# Fitting a Nanobody to a Hydrophobic Surface with a Basic Rim

Leucine and aromatic side chains reward a binder that covers them closely, whereas arginine and lysine need water or a polar partner. The site on this DUF3211 domain-containing protein from *Metallosphaera* posed both problems at once. Hydrophobic residues from helix, strand and loop lay beside positive charges, so a nanobody (VHH) had to bury the former while accommodating the latter.

Target sequence: MILELSVGTSHDVESLRIILSDPYFVLPAIFPSIKELKILGGSFQGYANYLGIEHEVSGNIYISKNEVTYPFTLSKGKNLGAGKLTFYLTPGRVLIRLEYEGWMERLAGGLLRGWVKKFSNDLEEKVRMERIKRKI

Starting nanobody: QVQLVESGGGLVQAGGSLRLSCAASGFISSFLLIAWFRRAPGKEREFVAAILIEDGSTFYTDSVKGRFTISRDHAKNTVSLQMNSLRPEDTAVYYCATSDKETFKEYWGQGTRVTVSA

Modelled complex:
Amino acid sequence: MILELSVGTSHDVESLRIILSDPYFVLPAIFPSIKELKILGGSFQGYANYLGIEHEVSGNIYISKNEVTYPFTLSKGKNLGAGKLTFYLTPGRVLIRLEYEGWMERLAGGLLRGWVKKFSNDLEEKVRMERIKRKI
Amino acid sequence: QVQLVESGGGLVQAGGSLRLSCAASGFISSFLLIAWFRRAPGKEREFVAAILIEDGSTFYTDSVKGRFTISRDHAKNTVSLQMNSLRPEDTAVYYCATSDKETFKEYWGQGTRVTVSA
Repeated sequence: MILELSVGTSHDVESLRIILSDPYFVLPAIFPSIKELKILGGSFQGYANYLGIEHEVSGNIYISKNEVTYPFTLSKGKNLGAGKLTFYLTPGRVLIRLEYEGWMERLAGGLLRGWVKKFSNDLEEKVRMERIKRKI
Repeated sequence: QVQLVESGGGLVQAGGSLRLSCAASGFISSFLLIAWFRRAPGKEREFVAAILIEDGSTFYTDSVKGRFTISRDHAKNTVSLQMNSLRPEDTAVYYCATSDKETFKEYWGQGTRVTVSA
């Protein structure tokens, strides 16, 4: 499954890169199922529960000037799903790309699509509020 | 508050059919999905079927594929689970569940009992 969403923004690329590279901002907003999240260097690990289905999420964060990438794995026991969330940053626009395959690909992919769409709709205001908090 | 009410459970012979319904007190358009789960005596709750509200995509656990059909009735604001070719191992309490697309709060029905006799 691959999803691409283009979002208009008034925020500058540098502010977006700073905020969207923060896993404590991005991951709970996109994965509402996350109950715990730990960040270790460029890695993250979380425990999640959605409608009684317990699972883990883990991955890495890669940052460049105009791109922030979150490769991740969903796991439940031996069942694995692999995904990648990418923010492409250009003046006036954020392109959000989500890829997912593996464990329950169609259902998990559909839920992730819904969650990413919700995040994209909220992005302008959530970034505005976060910039105020960080004084940037 | 969202309330979900299941109906349509009962006793049926193996090979028979039942149609379960899930009625919601709010607009189904506010949900990400409606899903059916079941719990057999002494077992953990397991996923059965789901429908994504935005695009109508449907999903099934392997043991029910080709036998069960989940569908949405816009006019009645309900989601149904048509269960055909029922087997004794389908015997369980069936629950509908949802998640709000804005708050992500999860809601569960009280369940409807399905018994499939040999």

All structures and binding outcomes here were predicted by a computer model that scores interfaces, and none was measured. Numbering runs sequentially along each chain and follows no antibody scheme. Residues belong to the nanobody unless marked as the target's. Each mutant was made from the running best, initially the starting nanobody, and compared with it.

## The CDR loops around target Y50 and L51

The first mutant, S99T + K101R, altered CDR3, where S99 lay against target Y50 and hydrogen-bonded to it, and K101 grazed target K118. It underperformed badly in silico. The model could not place it reliably, so its contacts were unknown. Threonine retains a hydroxyl, but its added methyl may have crowded the tyrosine, and the arginine could also have contributed.

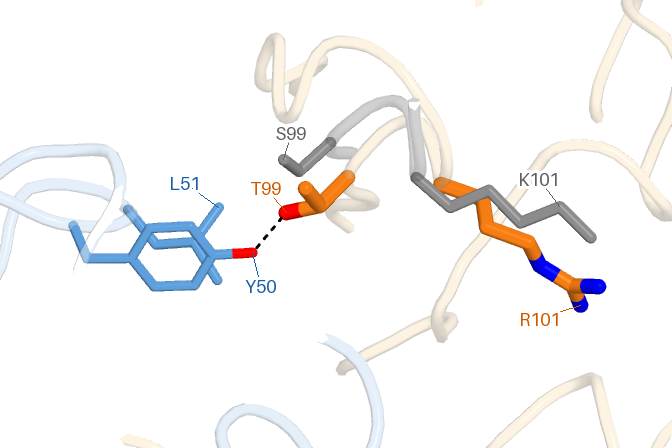
S99T + K101R is shown near target Y50 and L51, with old side chains in gray, new ones in orange and target residues in blue. These views use one predicted model apiece and draw its polar contacts as dashes; the text goes by what most predictions agree on, which may be fewer bonds.

D55L + A97F replaced a CDR2 aspartate that formed a salt bridge with target R113 and a CDR3 alanine that just reached target L51. The predicted effect was strongly negative, and no dependable pose emerged. Either the loss of the charge pair or a ring forced into an alanine-sized space could have been responsible.

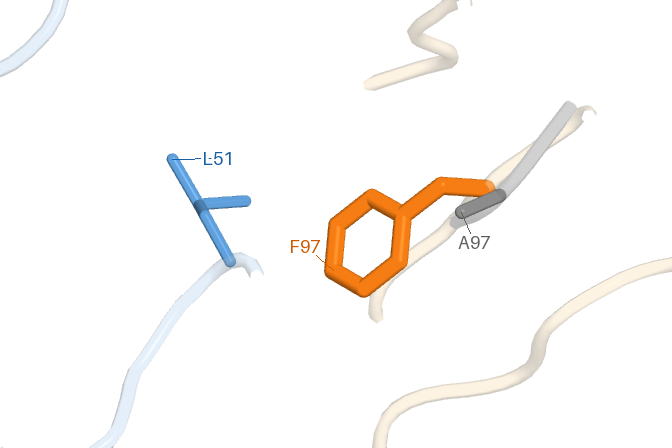
A97F is shown beside target L51.

In L33F + D55G, the original CDR1 leucine rested against target L51 and L111, while D55 paired with target R113. This mutant was far inferior by the score. Its binding geometry was unresolved. Phenylalanine may have been too bulky between the target leucines, and glycine both removed a charge and could have loosened CDR2.

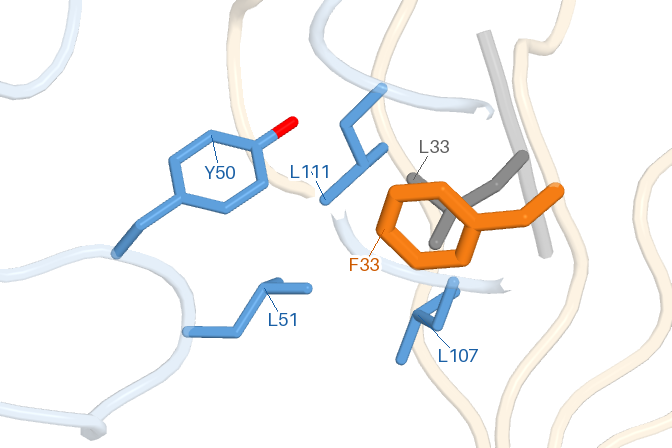
L33F is shown among target Y50, L51, L107 and L111.

T98I + S99T changed adjacent CDR3 residues, of which T98 brushed target L51 and S99 bonded to target Y50. The pair was predicted to diminish binding. Both new side chains only skimmed target L51, the hydrogen bond was gone, and nanobody K65 now lay near the like charge of target R106. The lost bond was a plausible cause, since a hydroxyl helps only when the side chain can orient it.

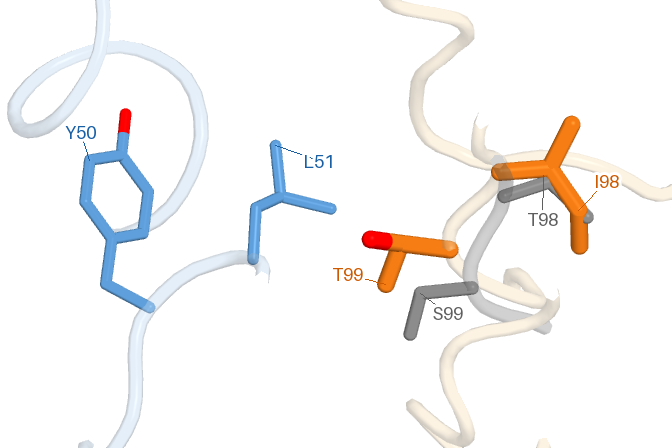
T98I + S99T is shown with target Y50 and L51.

## The contacts with the target's helical face

L33Y + F104K replaced the leucine touching target L51 and L111, together with a CDR3 ring lying against target P32, W115 and K118. The mutant underperformed severely in silico and yielded no trustworthy pose. Tyrosine, like phenylalanine, may have overfilled position 33, while the new lysine could have been repelled by target K118.

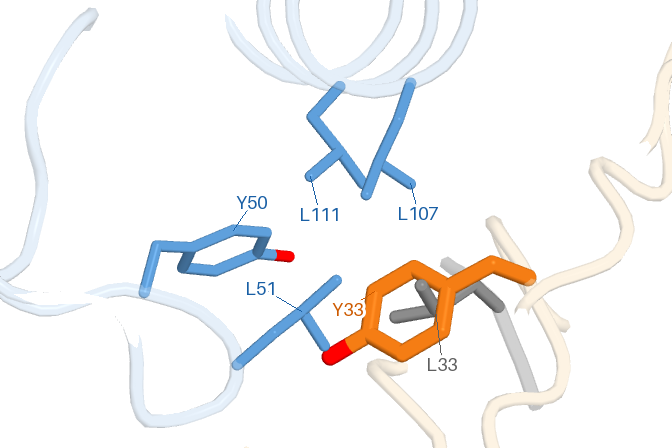
L33Y is shown among target Y50, L51, L107 and L111.

Next came L32K + T58W. L32 had made only glancing contact with target Y50, G114 and W115, and T58 had a backbone hydrogen bond to target R106. The predicted effect was negative. K32 now met target L111, and W58 leaned on target R106 without the bond. Nearby contacts shifted, with F47 losing target L107 and F59 losing target R106. New contacts from F47, A50 and L52 apparently did not compensate.

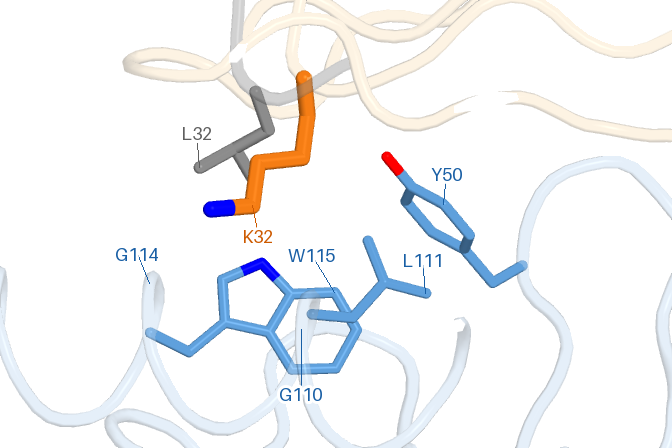
L32K is shown with target Y50, L111, G114 and W115.

S99A + F104H removed the hydroxyl bonded to target Y50 and exchanged the ring that touched target P32, W115 and K118. The mutant was inferior by the score. A99 still touched the tyrosine but could not hydrogen-bond to it, and H104 retained only target P32. Meanwhile L32 gained target W115, and L33 lost target L51. This comparison alone could not separate the two substitutions.

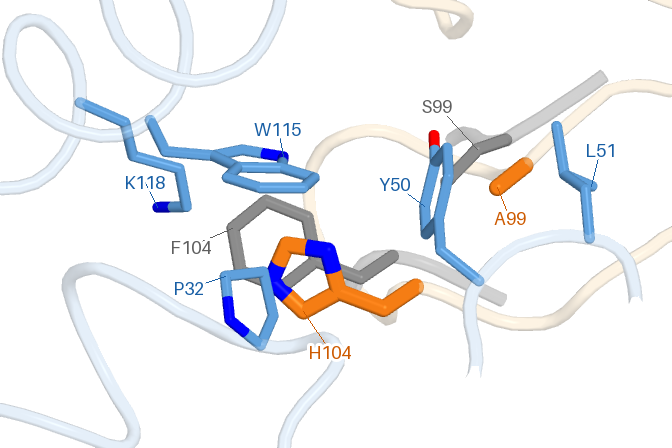
S99A + F104H is shown with target P32, Y50, L51, W115 and K118.

F59M + F104R exchanged two aromatic residues, F59 against target R106 and L107, and F104 against target P32, W115 and K118. It was predicted to diminish binding sharply. No reliable complex was obtained. Arginine, like lysine, may have put an unwelcome positive charge near target K118, although methionine's share was unknown.

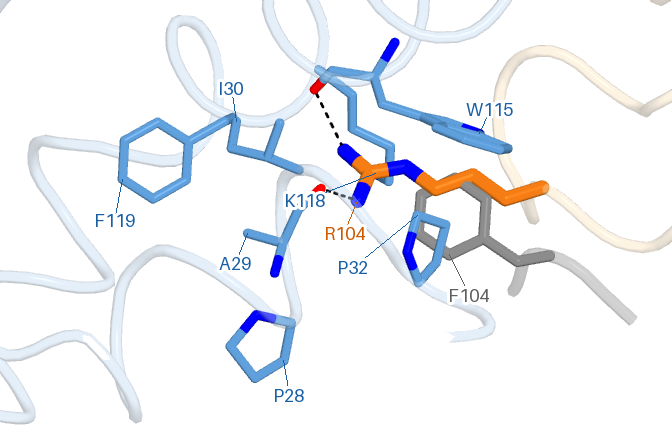
F104R is shown with target residues including P32, W115, K118 and F119.

## CDR3 and its neighboring loops

The single substitution S99W put the largest side chain in place of the serine bonded to target Y50. Its predicted effect was strongly negative. The model found no convincing placement, but here the loss belonged to one position. Tryptophan probably both forfeited the serine's bond and exceeded the available space.

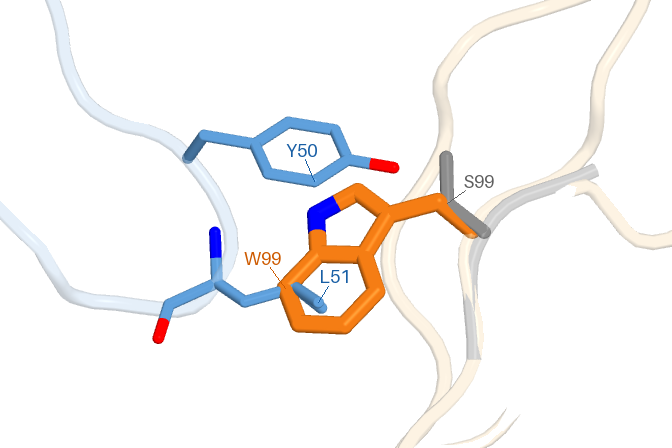
S99W is shown laid onto the earlier design's pose, beside target Y50 and L51.

F31L + L52N changed a CDR1 residue without a persistent target contact and a CDR2 leucine resting on target G110. The mutant underperformed in silico, and its pose was uncertain. A helical glycine leaves a shallow patch for a partner to cover, and polar asparagine may have suited it poorly. An indirect effect of F31L remained possible.

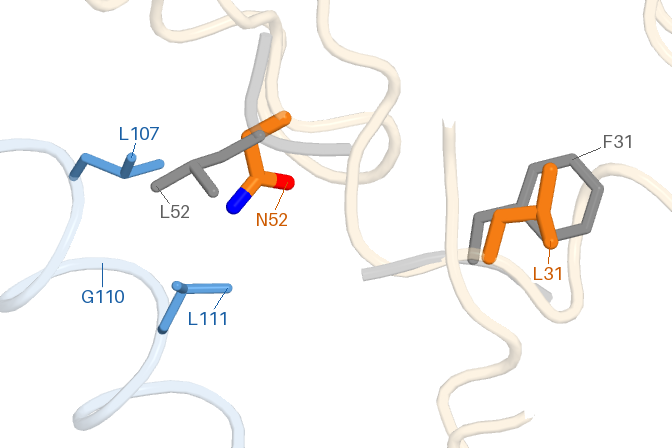
F31L + L52N is shown with target L107, G110 and L111.

F104H then appeared alone, replacing the phenylalanine that met target P32, W115 and K118. It outperformed the starting nanobody in silico and became the running best. H104 kept only target P32, L32 gained target W115, and T58 lost its backbone bond to target R106. These contacts did not readily explain the gain, though a smaller, polar, mostly neutral ring may have suited the rim. The result also showed that S99A had been the liability in S99A + F104H.

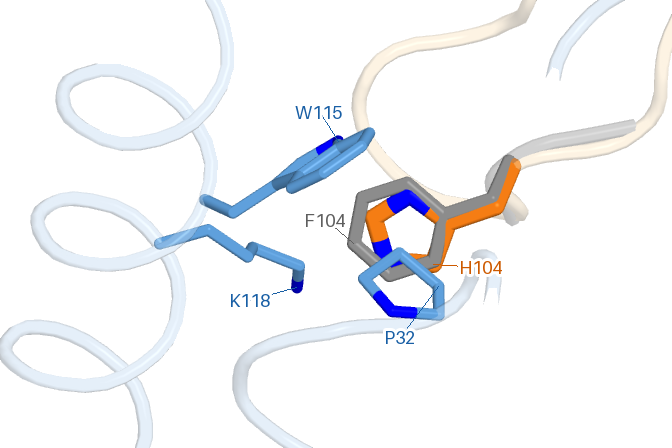
F104H is shown with target P32, W115 and K118.

With H104 carried forward, L32I + E102W altered a leucine now touching target L111 and W115 and a glutamate salt-bridged to target K118. The mutant was inferior by the score. I32 held target W115 but lost target L111, while W102 lay against the lysine without pairing with its charge. Either loss could have accounted for the decline.

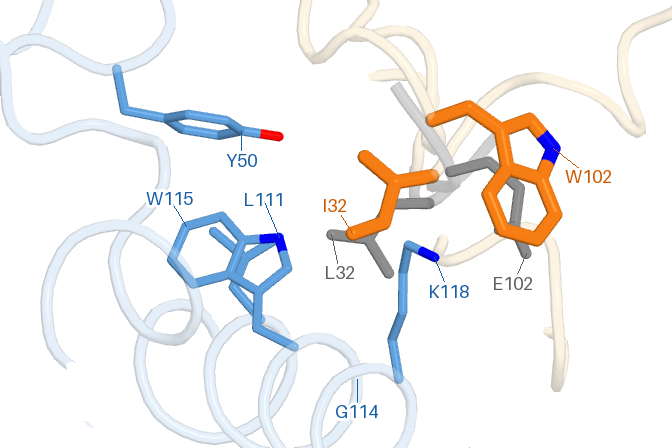
L32I + E102W is shown with target L111, W115 and K118.

E106F replaced a CDR3 glutamate that lay against target L51 and hydrogen-bonded to its backbone. The substitution was predicted to diminish binding greatly, and it left no credible pose. Phenylalanine can cover a leucine side chain but cannot replace such a bond, so the backbone probably lost an important polar partner.

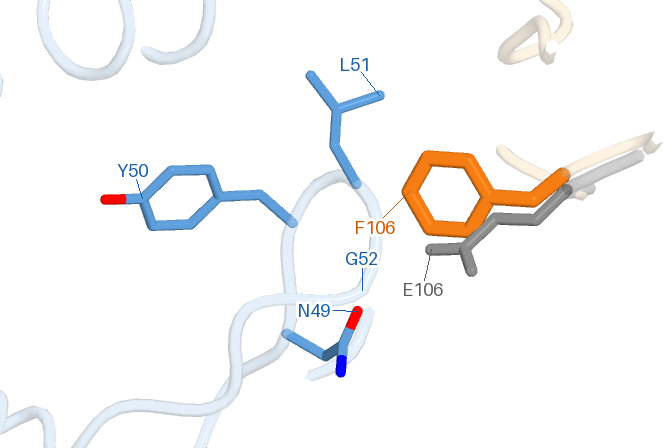
E106F is shown with target N49, Y50, L51 and G52.

## CDR2 on the helix and the base of CDR3

I34V + L52F shortened a CDR1 residue that had no lasting target contact and enlarged the leucine over target G110. The mutant was superior by the score, and both substitutions joined H104 in the running best. F52 spanned target L107, G110 and L111, while A97 settled against target L51 and F47 lost target M104. A flat ring probably covered the glycine patch more fully, although its effect was not isolated from that of I34V.

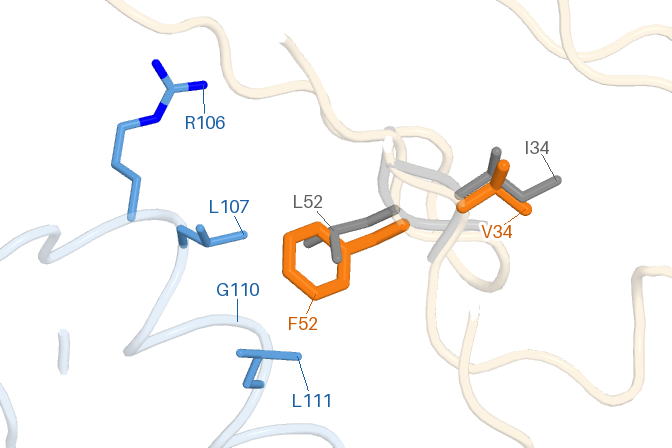
I34V + L52F is shown with target R106, L107, G110 and L111.

F52L + S99A removed the ring spanning target L107, G110 and L111, along with the hydroxyl bonded to target Y50. It underperformed the running best by a wide margin in silico. L52 reached only target G110, and A99 touched the tyrosine without bonding. A97 lost target L51, although L33 regained it and F47 recovered target M104. Reduced helix coverage and the missing bond may both have mattered.

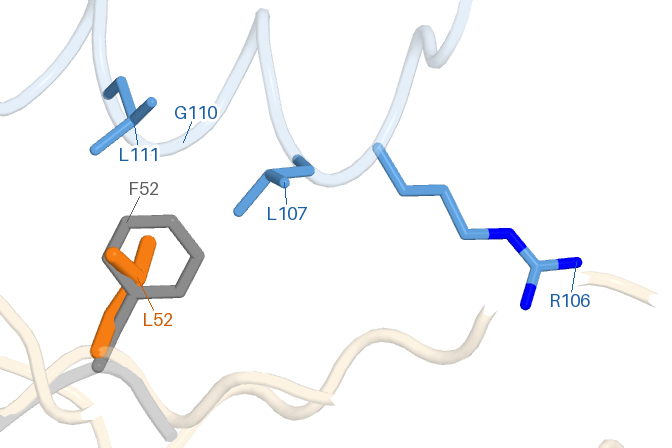
F52L is shown with target R106, L107, G110 and L111.

I28L + F59V changed a CDR1 residue lacking a stable target contact and a CDR2 ring that by then touched target M104, R106 and L107. The pair was predicted to boost binding, and this mutant became the running best. V59 retained target R106 and L107 but gave up target M104, and L28 remained unengaged. The contacts offered no clear explanation, and neither substitution could take sole credit.

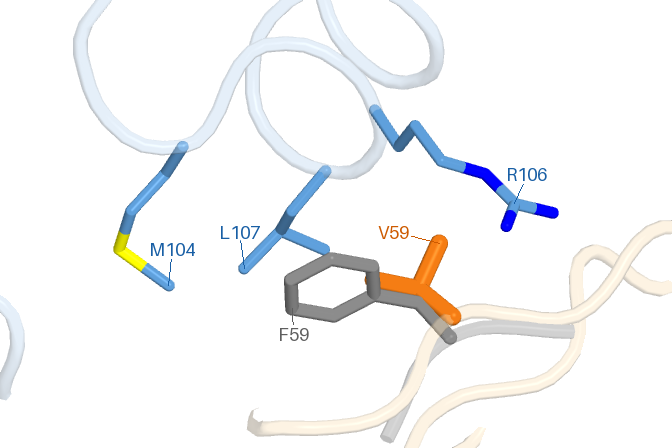
F59V is shown with target M104, R106 and L107.

T98F enlarged a CDR3 threonine that made only light contact with target L51. The mutant was far inferior by the score. F98 touched that leucine just as lightly, so the contacts did not account for the loss. Since the mutant containing T98I had also underperformed, larger hydrophobic residues here may have disturbed the base of CDR3.

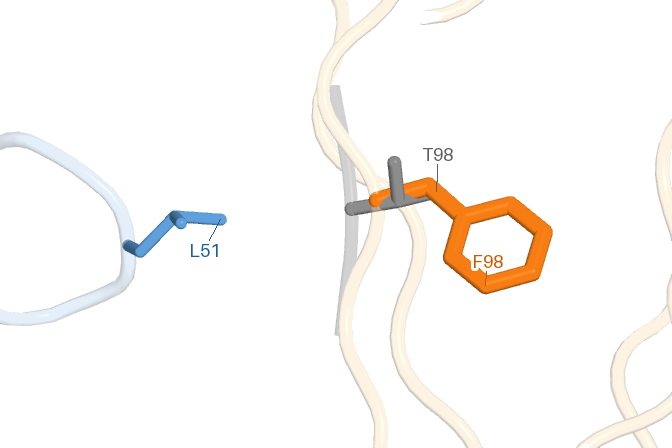
T98F is shown beside target L51.

V59P introduced proline where valine lay against target R106 and L107. The predicted effect was essentially neutral, and the running best kept V59. P59 preserved those contacts, while L33 gained target Y50 and A97 lost target L51. Either compact nonpolar side chain appeared adequate here.

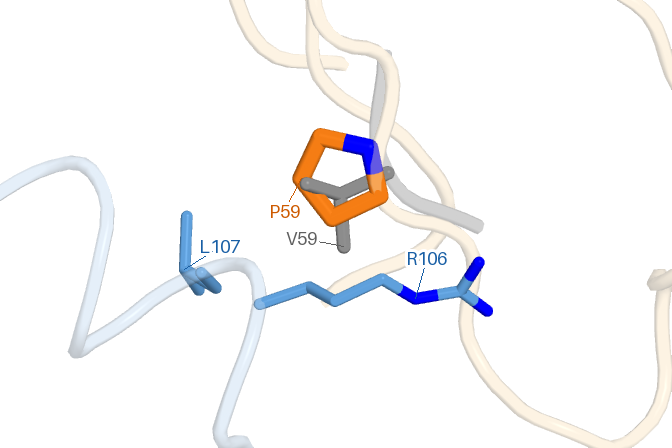
V59P is shown with target R106 and L107.

## The interface as a whole

The best design overall was I28L + I34V + L52F + F59V + F104H. It was far superior to the starting nanobody by the score, and its interface was predicted with confidence.

Final nanobody: QVQLVESGGGLVQAGGSLRLSCAASGFLSSFLLVAWFRRAPGKEREFVAAIFIEDGSTVYTDSVKGRFTISRDHAKNTVSLQMNSLRPEDTAVYYCATSDKETHKEYWGQGTRVTVSA

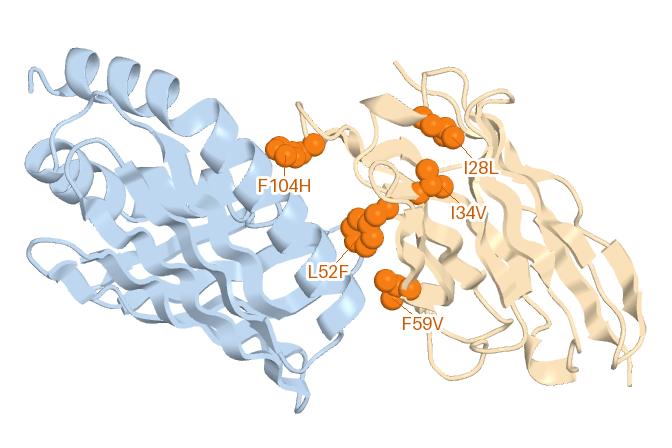
The whole final complex is shown with the target in pale blue, the nanobody in pale orange and the side chains that differ from the start as orange spheres.

The predictions favored broad hydrophobic coverage of this target. L32, L33, F52 and V59 lined the helical face from target R106 to W115, with an aromatic ring over target G110 and a compact side chain sufficient at position 59. The framework contributed too, as F47 met target M104 and L107, while F37 and W108 joined the small CDR3 residue A97 around target L51. These framework positions were never varied.

Within that surface, the predictions favored precisely placed polar groups: serine at 99 for target Y50, glutamate at 106 for the backbone of target L51 and, less certainly, glutamate at 102 for target K118. Histidine was preferred to phenylalanine at 104, beside target P32.

The clearest things to avoid were removal of the hydroxyl at 99 and large aromatic residues at 98, 99 or 106. On the weaker evidence of paired substitutions, the predictions also disfavored threonine at 99, aromatic residues at 33 or 97, asparagine at 52, loss of aspartate at 55, and lysine or arginine at 104.